The surface this antibody Fv covers on the TRAM domain of RimO, the ribosomal protein uS12 methylthiotransferase of Thermus thermophilus, is a patch of strands bordered by loops. The strands display leucine, valine and tyrosine among charged side chains, and one loop holds a glutamate between two prolines.

Target sequence: QRFVGKTLEVLVDELPEPGLAVGRTYRDSPGIDGVVYVETDGTVRVGERIPVRILRADTYDLHGVQA

Starting design: VH: EVQLQQPGPVLVKPGASVRMSCKASGYTDTYYDFNWVKQSHGKSLEWIGIIYFNLDIKKYNQKFKGKATLTVDTSSSTAYMELNSLTSEDSAVYYCTRGPLFPREDPLPEYWGQGTSVTVSS VL: DVVLTQTPLSLPVNIGDQASISCKSTKSVVDVNGTNWLDWYLQKPGQSPQLLIYLASNRASGVPDRFSGSGSGTDFTLKISRVEAEDLGVYYCFQRLYERTFGSGTKLEIK

Backbone model:
Amino acid sequence: QRFVGKTLEVLVDELPEPGLAVGRTYRDSPGIDGVVYVETDGTVRVGERIPVRILRADTYDLHGVQA
Amino acid sequence: EVQLQQPGPVLVKPGASVRMSCKASGYTDTYYDFNWVKQSHGKSLEWIGIIYFNLDIKKYNQKFKGKATLTVDTSSSTAYMELNSLTSEDSAVYYCTRGPLFPREDPLPEYWGQGTSVTVSS
Amino acid sequence: DVVLTQTPLSLPVNIGDQASISCKSTKSVVDVNGTNWLDWYLQKPGQSPQLLIYLASNRASGVPDRFSGSGSGTDFTLKISRVEAEDLGVYYCFQRLYERTFGSGTKLEIK
Repeated sequence: QRFVGKTLEVLVDELPEPGLAVGRTYRDSPGIDGVVYVETDGTVRVGERIPVRILRADTYDLHGVQA
Repeated sequence: EVQLQQPGPVLVKPGASVRMSCKASGYTDTYYDFNWVKQSHGKSLEWIGIIYFNLDIKKYNQKFKGKATLTVDTSSSTAYMELNSLTSEDSAVYYCTRGPLFPREDPLPEYWGQGTSVTVSS
Repeated sequence: DVVLTQTPLSLPVNIGDQASISCKSTKSVVDVNGTNWLDWYLQKPGQSPQLLIYLASNRASGVPDRFSGSGSGTDFTLKISRVEAEDLGVYYCFQRLYERTFGSGTKLEIK
């Protein structure tokens, strides 16, 4: 909600599907309890930090696109 | 137990549209996908598209762009596919499938509906 | 588009035989992380497809260990160590690195 429209750095934890990454923001980002689901170009590696534009938020998790 | 309920056979006229449902029941996680797959009589399987429940992400097979429209109703855990401008080429069985997208929990097994048979006939 | 060509198209076997099905892709389906985005499905007569193997070599939940997947890049193999009657049907490989496509199918049937 408060993060929508912002670009956050996301550490990629896993790739459930090609073009979709799941990760987390920096640990001291208040108000984020869950993970960030990221649409990617398919070249992202697990363990990378990538810039993500946040499109939506729910109670626990964020959804965005690789910036 | 997770189940995907699809409607029974439908008979439609050429040029019409049909909207079919895929209702998920049983325990479900917050985030999962729905895929749609076409199987024409005696032919292989064709992937139509995917919609990610609660993520508002959709992807379509290029062949089905403009033909198929995928939506979800999150309040009823139901995915929908609409096929427009039907021709005899659209006569097929259409399956929906569901897999969880839950990195915080172990993945659940992939589930398939029983399929909806669509017959396009004059 | 990525085309998956399966051989053979039809595979007659006796119960207890070993069976081997090939899937060849026109483009490599391995990503930058070394993950092979190639799955195997079985469609038994009159049933919906069911997942057998995901990501080339991992058995799906409830799949017996007589099923195994191997291969990388463009060449993949599904092996059944001892065919049972419940294994009969059509086997499909499926890639999801690119726009998702199914293979041509291999019908496993009794001699």

All structures and binding effects described here come from prediction, not experiment. Numbering runs sequentially along each chain; binder residues are marked VH or VL, and unmarked residues belong to the target.

At the start, VH lies against L20 and Y37 and reaches R56 and D58. VL covers the P16 to P18 loop and hydrogen-bonds to the backbone of V44 and V46.

The first trial makes the substitution VH T30K in CDR-H1, where the threonine has no lasting contact with the target. The variant outperforms the starting design in silico and is carried forward. The lysine forms a salt bridge with D58, so the gain probably comes from a long, positive side chain reaching an acidic loop.

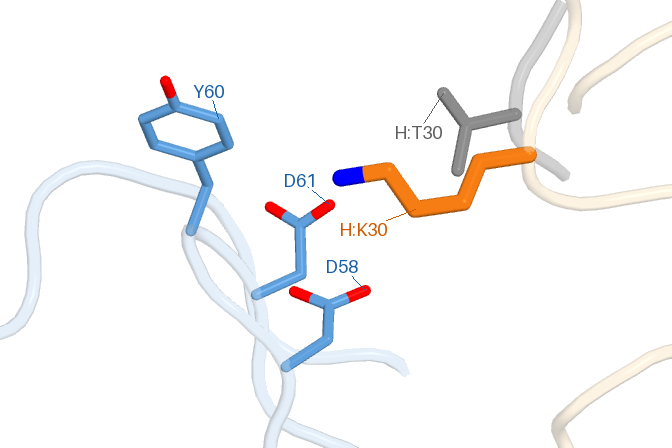
VH T30K is shown with D58, Y60 and D61, the old side chain in gray, the new in orange and target residues in blue. Here and below, any dashes link polar atoms that lie close in one sampled model; the text goes by what most predictions agree on, which may be fewer bonds.

Trial 2 combines VH K30M + VH Y52D + VL R96Q + VL R100L. VH K30 pairs with D58, while VH Y52 hydrogen-bonds to E17 and rests on L20. VL R96 grazes the P16 to P18 loop, and VL R100 forms a salt bridge with E17. In silico, the set greatly underperforms the best design so far, and no reliable binding arrangement emerges. Removing the partners of acidic residues while placing an aspartate beside E17 is a likely cause.

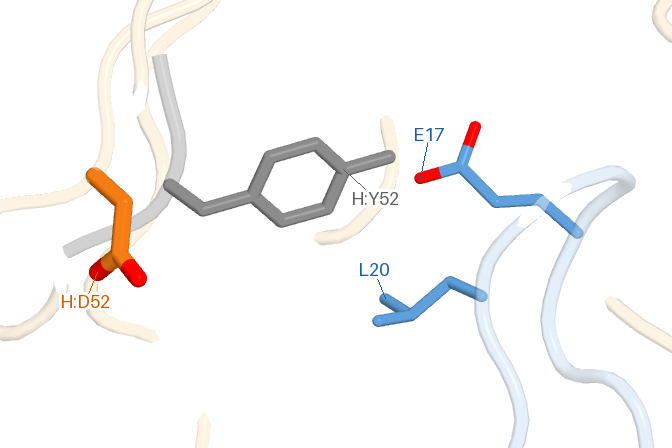
VH Y52D, overlaid on the earlier pose, appears with E17 and L20.

Next comes VH Y52S + VH I57T + VH R104K + VL W37I. The tyrosine contacts E17 and L20, the isoleucine lies against E39, the arginine pairs with E14, and the tryptophan covers P16, E17 and P18. This variant underperforms by a wide margin in silico and cannot be placed with confidence. The loss of broad aromatic surfaces may leave the proline loop poorly covered.

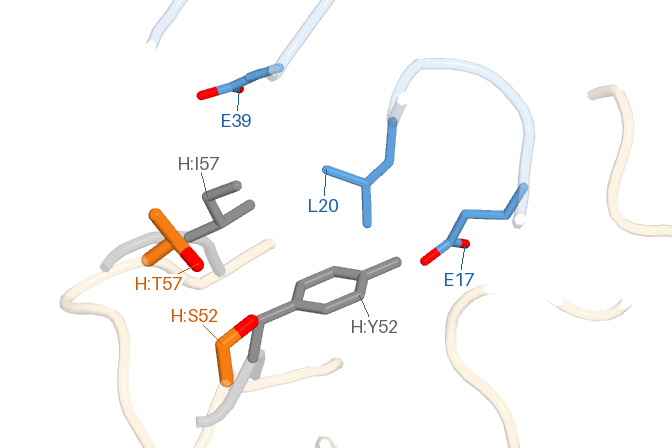
VH I57T + VH Y52S are superimposed on the earlier pose beside E17, L20 and E39.

Trial 4 introduces VH N54S + VH I57Q + VH L101S + VL N33E. VH N54 brushes R56 and H63, VH I57 meets E39, and VH L101 just reaches Y37. VL N33 lies against R45 and hydrogen-bonds to the backbone of V44 and V46. The result underperforms heavily in silico, with its position on the target uncertain. Among the possible reasons, a glutamate side chain cannot donate hydrogen bonds as an asparagine amide does.

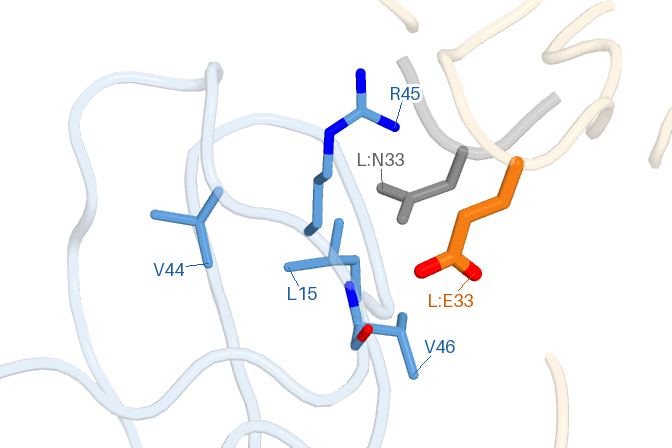
VL N33E is laid onto the earlier pose near V44, R45 and V46.

Of the residues changed in VH Y52F + VH K58I + VH E105D + VH D106G, only the tyrosine steadily touches the target, at E17 and L20. The combination outperforms the best design so far in silico, and all four substitutions are kept. Phenylalanine gives up the hydrogen bond but lies against both E17 and L20; elsewhere, VL V32 gains contact with T43 and VH L55 loses H63. The hydroxyl appears dispensable, although no single substitution can be credited.

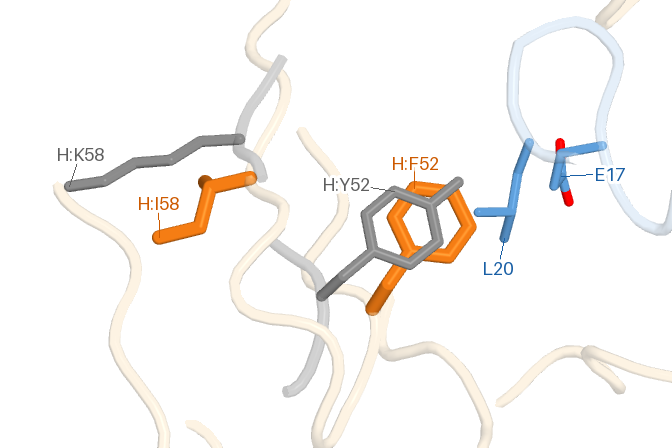
VH Y52F + VH K58I are shown with E17 and L20.

Trial 6 tests VH D33E + VH L55G + VH D56N + VH F102W. VH D33 sits near the like-charged E17, VH L55 rests on Y37, VH D56 pairs with R56, and VH F102 contacts E14, V22 and Y37. In silico it underperforms severely, yielding no dependable pose. Plausibly, it gives up packing and a charge pair, crowds in a larger ring, and leaves the repulsion with E17 unrelieved.

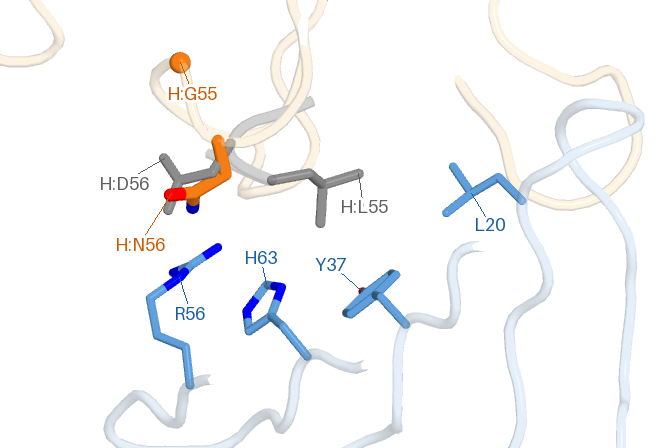
VH D56N + VH L55G, overlaid on the earlier pose, appear with L20, Y37, R56 and H63.

In VH D56T + VH F102H + VL V32G + VL N33Y, the heavy-chain changes again involve the partner of R56 and the ring on E14, V22 and Y37. VL V32 touches T43 and R45, with a backbone hydrogen bond to the latter, and VL N33 bonds to the adjoining target backbone. The variant falls far short, underperforming in silico without a credible pose. A lost salt bridge and a disturbed fit along the T43 to V46 loop could both contribute.

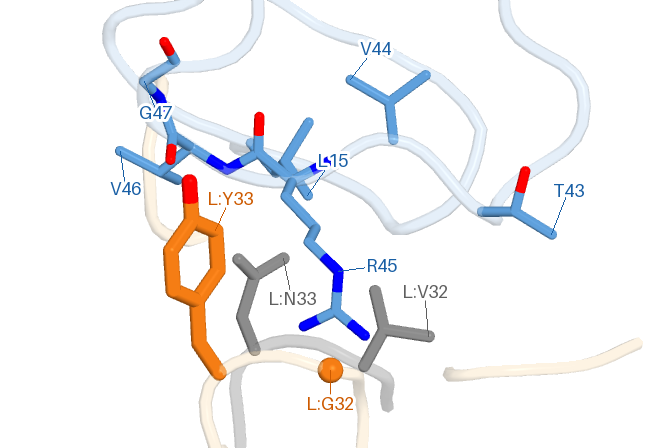
VL N33Y + VL V32G are set on the earlier pose beside T43, V44, R45 and V46.

Trial 8 makes VH K59T + VH L101S + VL L97Q. The lysine only skims G19, whereas VH L101 lies against P16 and L20, and VL L97 against P18. This design greatly underperforms in silico, and its new contacts cannot be assigned reliably. Proline rings and leucine offer mostly hydrocarbon surface, which polar replacements probably match poorly.

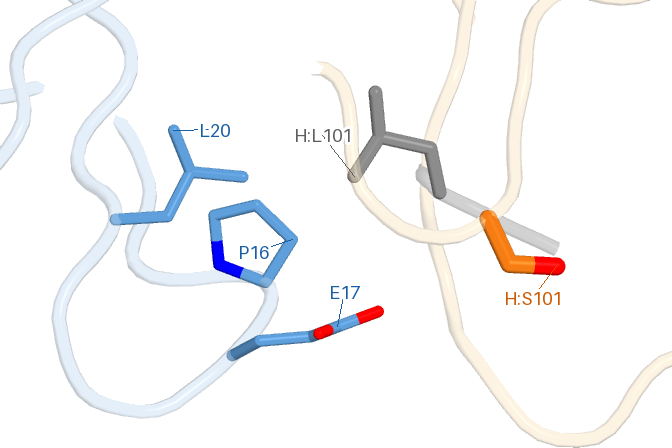
VH L101S is shown with P16, E17 and L20.

The next trial is VH D33V + VH P107I + VL N58K. The aspartate lies close to the negative charge of E17, and the other two residues make no persistent target contact. In silico, the variant outperforms the best design so far and takes its place. None of the new side chains steadily touches the target, but VH L101 gains packing against Y37 and VH R104 a salt bridge with E14. Relief of charge repulsion is a reasonable explanation, though the trial does not isolate it.

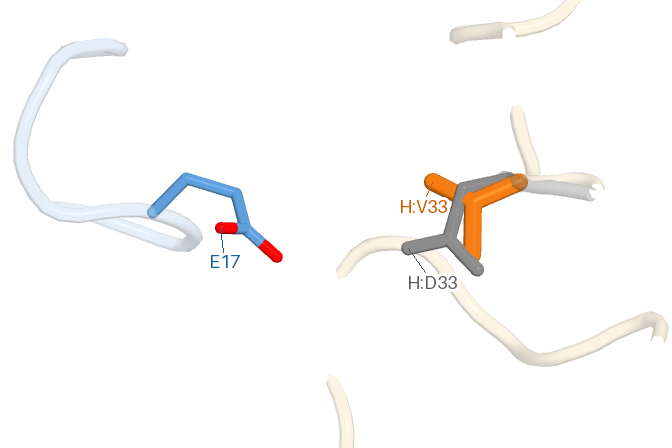
VH D33V is shown with E17.

Trial 10 makes the lone substitution VL V30Q, at a CDR-L1 position with no regular target contact. It performs about equally in silico and is not adopted. Glutamine finds no partner either, which suggests that this side chain matters little to recognition.

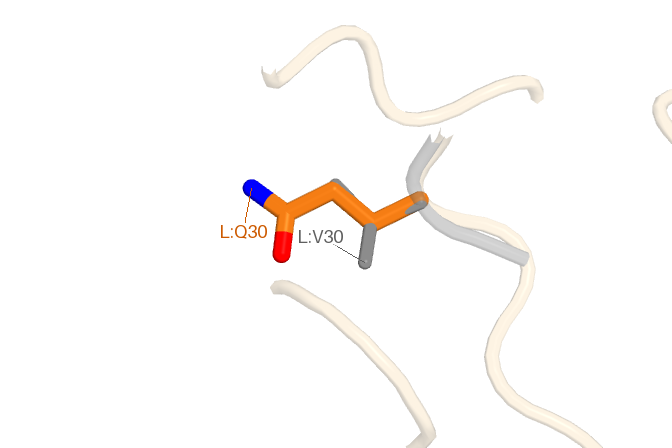
VL V30Q is shown with no target residue near enough to draw.

VH F52Y + VH D56S + VH L101T changes the ring on E17 and L20, the aspartate paired with R56, and the leucine on P16, L20 and Y37. The trio underperforms by a large margin in silico. Only glancing contacts remain at these sites: tyrosine with E17 and P18, serine with R56, and threonine with P16 and E17. VH K59 gains a salt bridge with E39, and CDR-H3 gains backbone hydrogen bonds with P16 and E14, but VH Y31 loses its bond to D61, VH L55 leaves Y37, and VH F102 leaves E14. The heavy chain seems to shift, with new polar contacts failing to repay what is lost.

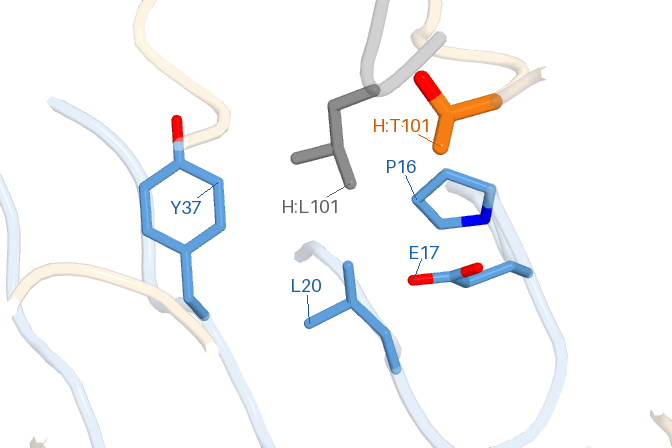
VH L101T is shown with P16, E17, L20 and Y37.

Trial 12, VH Y32S + VH P109E, alters residues in CDR-H1 and CDR-H3 that have no stable contact with the target. The pair outperforms the best design so far in silico and is retained. Neither new residue engages the target, and the salt bridge between VH R104 and E14 disappears. The contacts do not explain this gain.

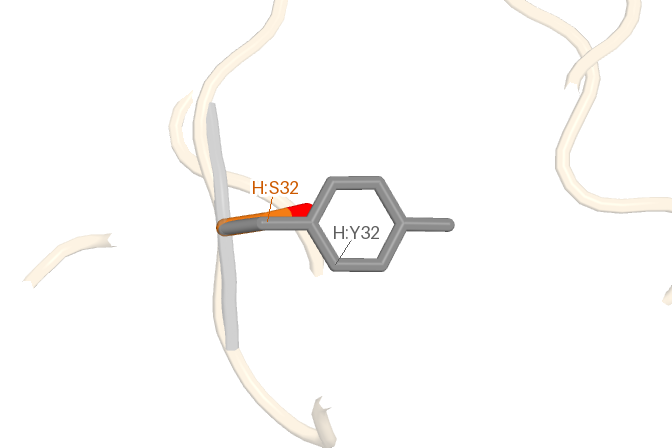
VH Y32S is shown without any target residue in drawing range.

In VH I57V + VL V32G + VL R100H, the outgoing isoleucine touches E39, the valine lies on T43 and R45, and the arginine pairs with E17. In silico, this variant underperforms sharply. VH V57 still meets E39, and VH L55 gains contact with L20. VL G32 keeps the backbone hydrogen bond to R45 but loses the packing, and VL H100 has no steady partner. The light-chain losses are therefore the likelier cause.

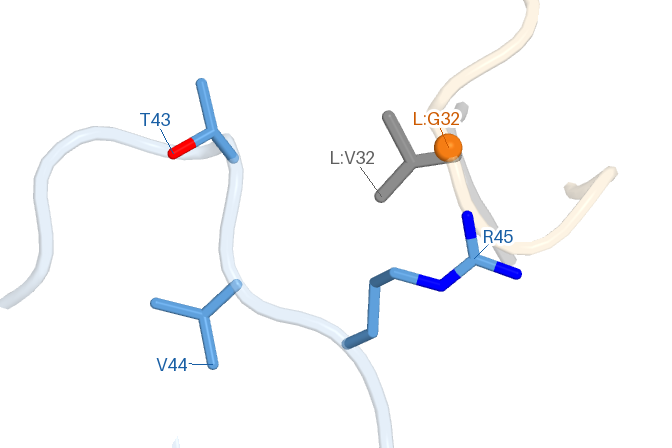
VL V32G is shown with T43, V44 and R45.

Trial 14 makes VH L101N + VL N33T, replacing the leucine on P16, L20 and Y37 and the asparagine bonded to the V44 and V46 backbone. The design underperforms greatly in silico and has no well-defined pose. Asparagine is close to leucine in size but polar, while threonine is polar but shorter than asparagine, so each may lack something its site needs.

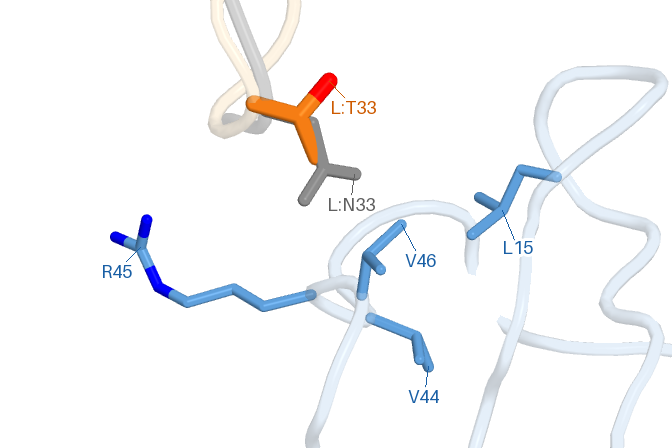
VL N33T, placed on the earlier pose, appears with L15, V44, R45 and V46.

VH F52D + VH L55Q + VH L101G + VH F102L follows. VH F52 covers E17 and L20, VH L55 meets Y37, VH L101 spans P16, L20 and Y37, and VH F102 now touches E14, P16 and V22. In silico the variant underperforms drastically, and no trustworthy complex is predicted. It probably strips away too much nonpolar surface, besides putting a negative charge near E17.

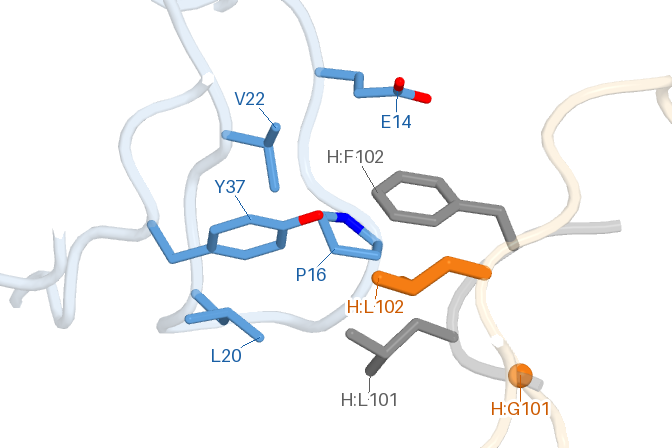
VH F102L + VH L101G are overlaid on the earlier pose with E14, P16, L20, V22 and Y37.

Trial 16 joins VH L55E + VH F102M + VL N33V, at residues that respectively contact Y37, the patch of E14, P16 and V22, and the stretch from V44 to V46. It underperforms the best design so far by a wide margin in silico, leaving the binding geometry unresolved. Glutamate may suit the tyrosine ring poorly, methionine lacks a flat face, and valine has no side-chain hydrogen bonds to offer.

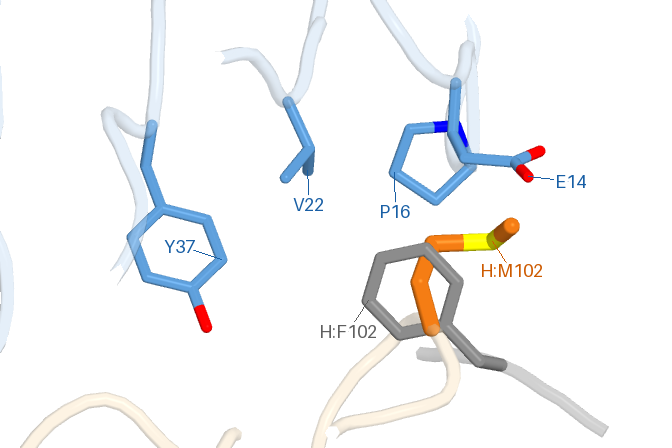
VH F102M is shown with E14, P16, V22 and Y37.

Within CDR-L1, VL N33I + VL W37E replaces the amide bonded to V44 and V46 and the indole covering P16 to P18. The pair underperforms heavily in silico, with no convincing placement. Isoleucine cannot reproduce the amide's bonds, and glutamate would bring a like charge toward E17; either could account for the result.

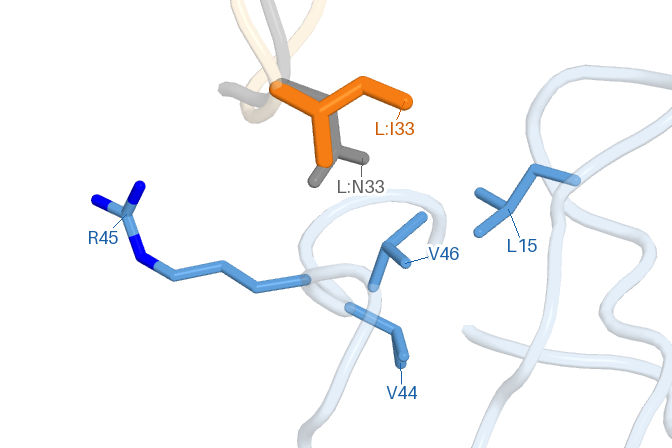
VL N33I is superimposed on the earlier pose near V44, R45 and V46.

Trial 18 makes VH Y31W + VH F52Y + VH L55E + VL L97I. VH Y31 lies against Y37 and H63 and hydrogen-bonds to D61 and H63. VH F52 touches E17 and L20, VH L55 touches Y37, and VL L97 touches P18. In silico, the combination underperforms greatly and its pose is uncertain. Although three substitutions look conservative, losing the VH Y31 hydroxyl and adding a charge beside Y37 may disrupt this side of the interface.

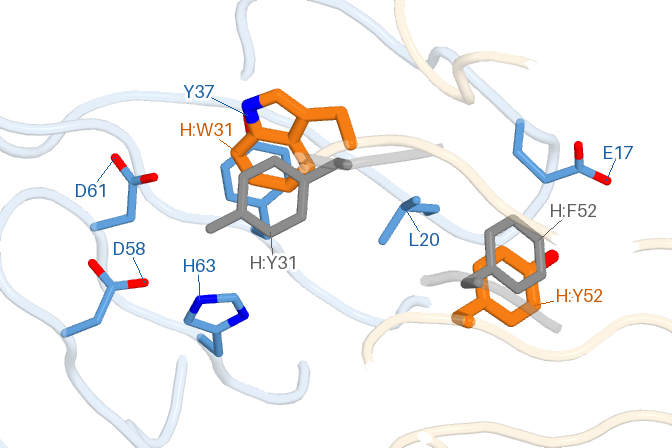
VH Y31W + VH F52Y, laid onto the earlier pose, appear with E17, L20, Y37, D61 and H63.

The best design overall comes from trial 12 and carries VH T30K + VH Y32S + VH D33V + VH Y52F + VH K58I + VH E105D + VH D106G + VH P107I + VH P109E + VL N58K. It far outperforms the starting design in silico, and its interface is predicted with moderate confidence.

Final design: VH: EVQLQQPGPVLVKPGASVRMSCKASGYTDKYSVFNWVKQSHGKSLEWIGIIFFNLDIIKYNQKFKGKATLTVDTSSSTAYMELNSLTSEDSAVYYCTRGPLFPRDGILEEYWGQGTSVTVSS VL: DVVLTQTPLSLPVNIGDQASISCKSTKSVVDVNGTNWLDWYLQKPGQSPQLLIYLASKRASGVPDRFSGSGSGTDFTLKISRVEAEDLGVYYCFQRLYERTFGSGTKLEIK

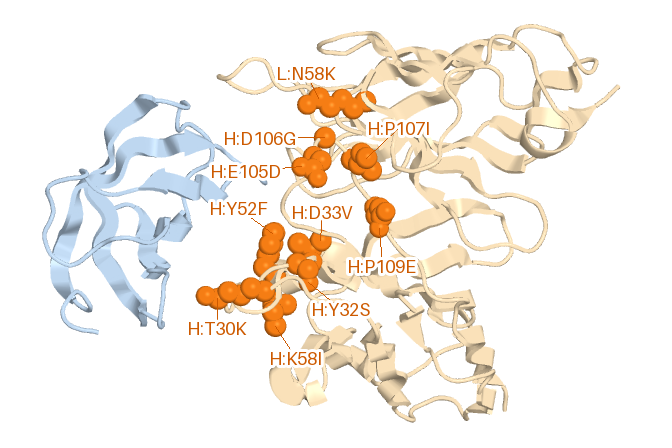
The whole final complex is shown with the target in pale blue, the binder in pale orange and side chains that differ from the start as orange spheres.

For this target, the predictions favor a nonpolar center surrounded by complementary charges. The center uses phenylalanine at VH 52 and VH 102 and leucine at VH 55 and VH 101 to cover P16, L20, V22 and Y37. VL W37 and VL L97 cover the proline loop, and VH I57 lies against E39. Around them, lysine at VH 30 pairs with D58 and D61, aspartate at VH 56 with R56, and arginines at VL 96 and VL 100 with E17, near which a neutral VH 33 appears preferable. Hydrogen bonds call for tyrosine at VH 31, facing D61 and H63, and asparagine at VL 33, facing the V44 and V46 backbone, with VL V32 packing alongside.

Only the lysine at VH 30 has its predicted benefit isolated; the other preferences are inferred from contacts and grouped substitutions. Within that limit, the predictions favor keeping the central side chains nonpolar and close to their present shape while tuning the positions around them. They argue against small or polar residues in the center, acidic residues near E17, broken salt bridges to E17 or R56, and replacing the amide of VL N33.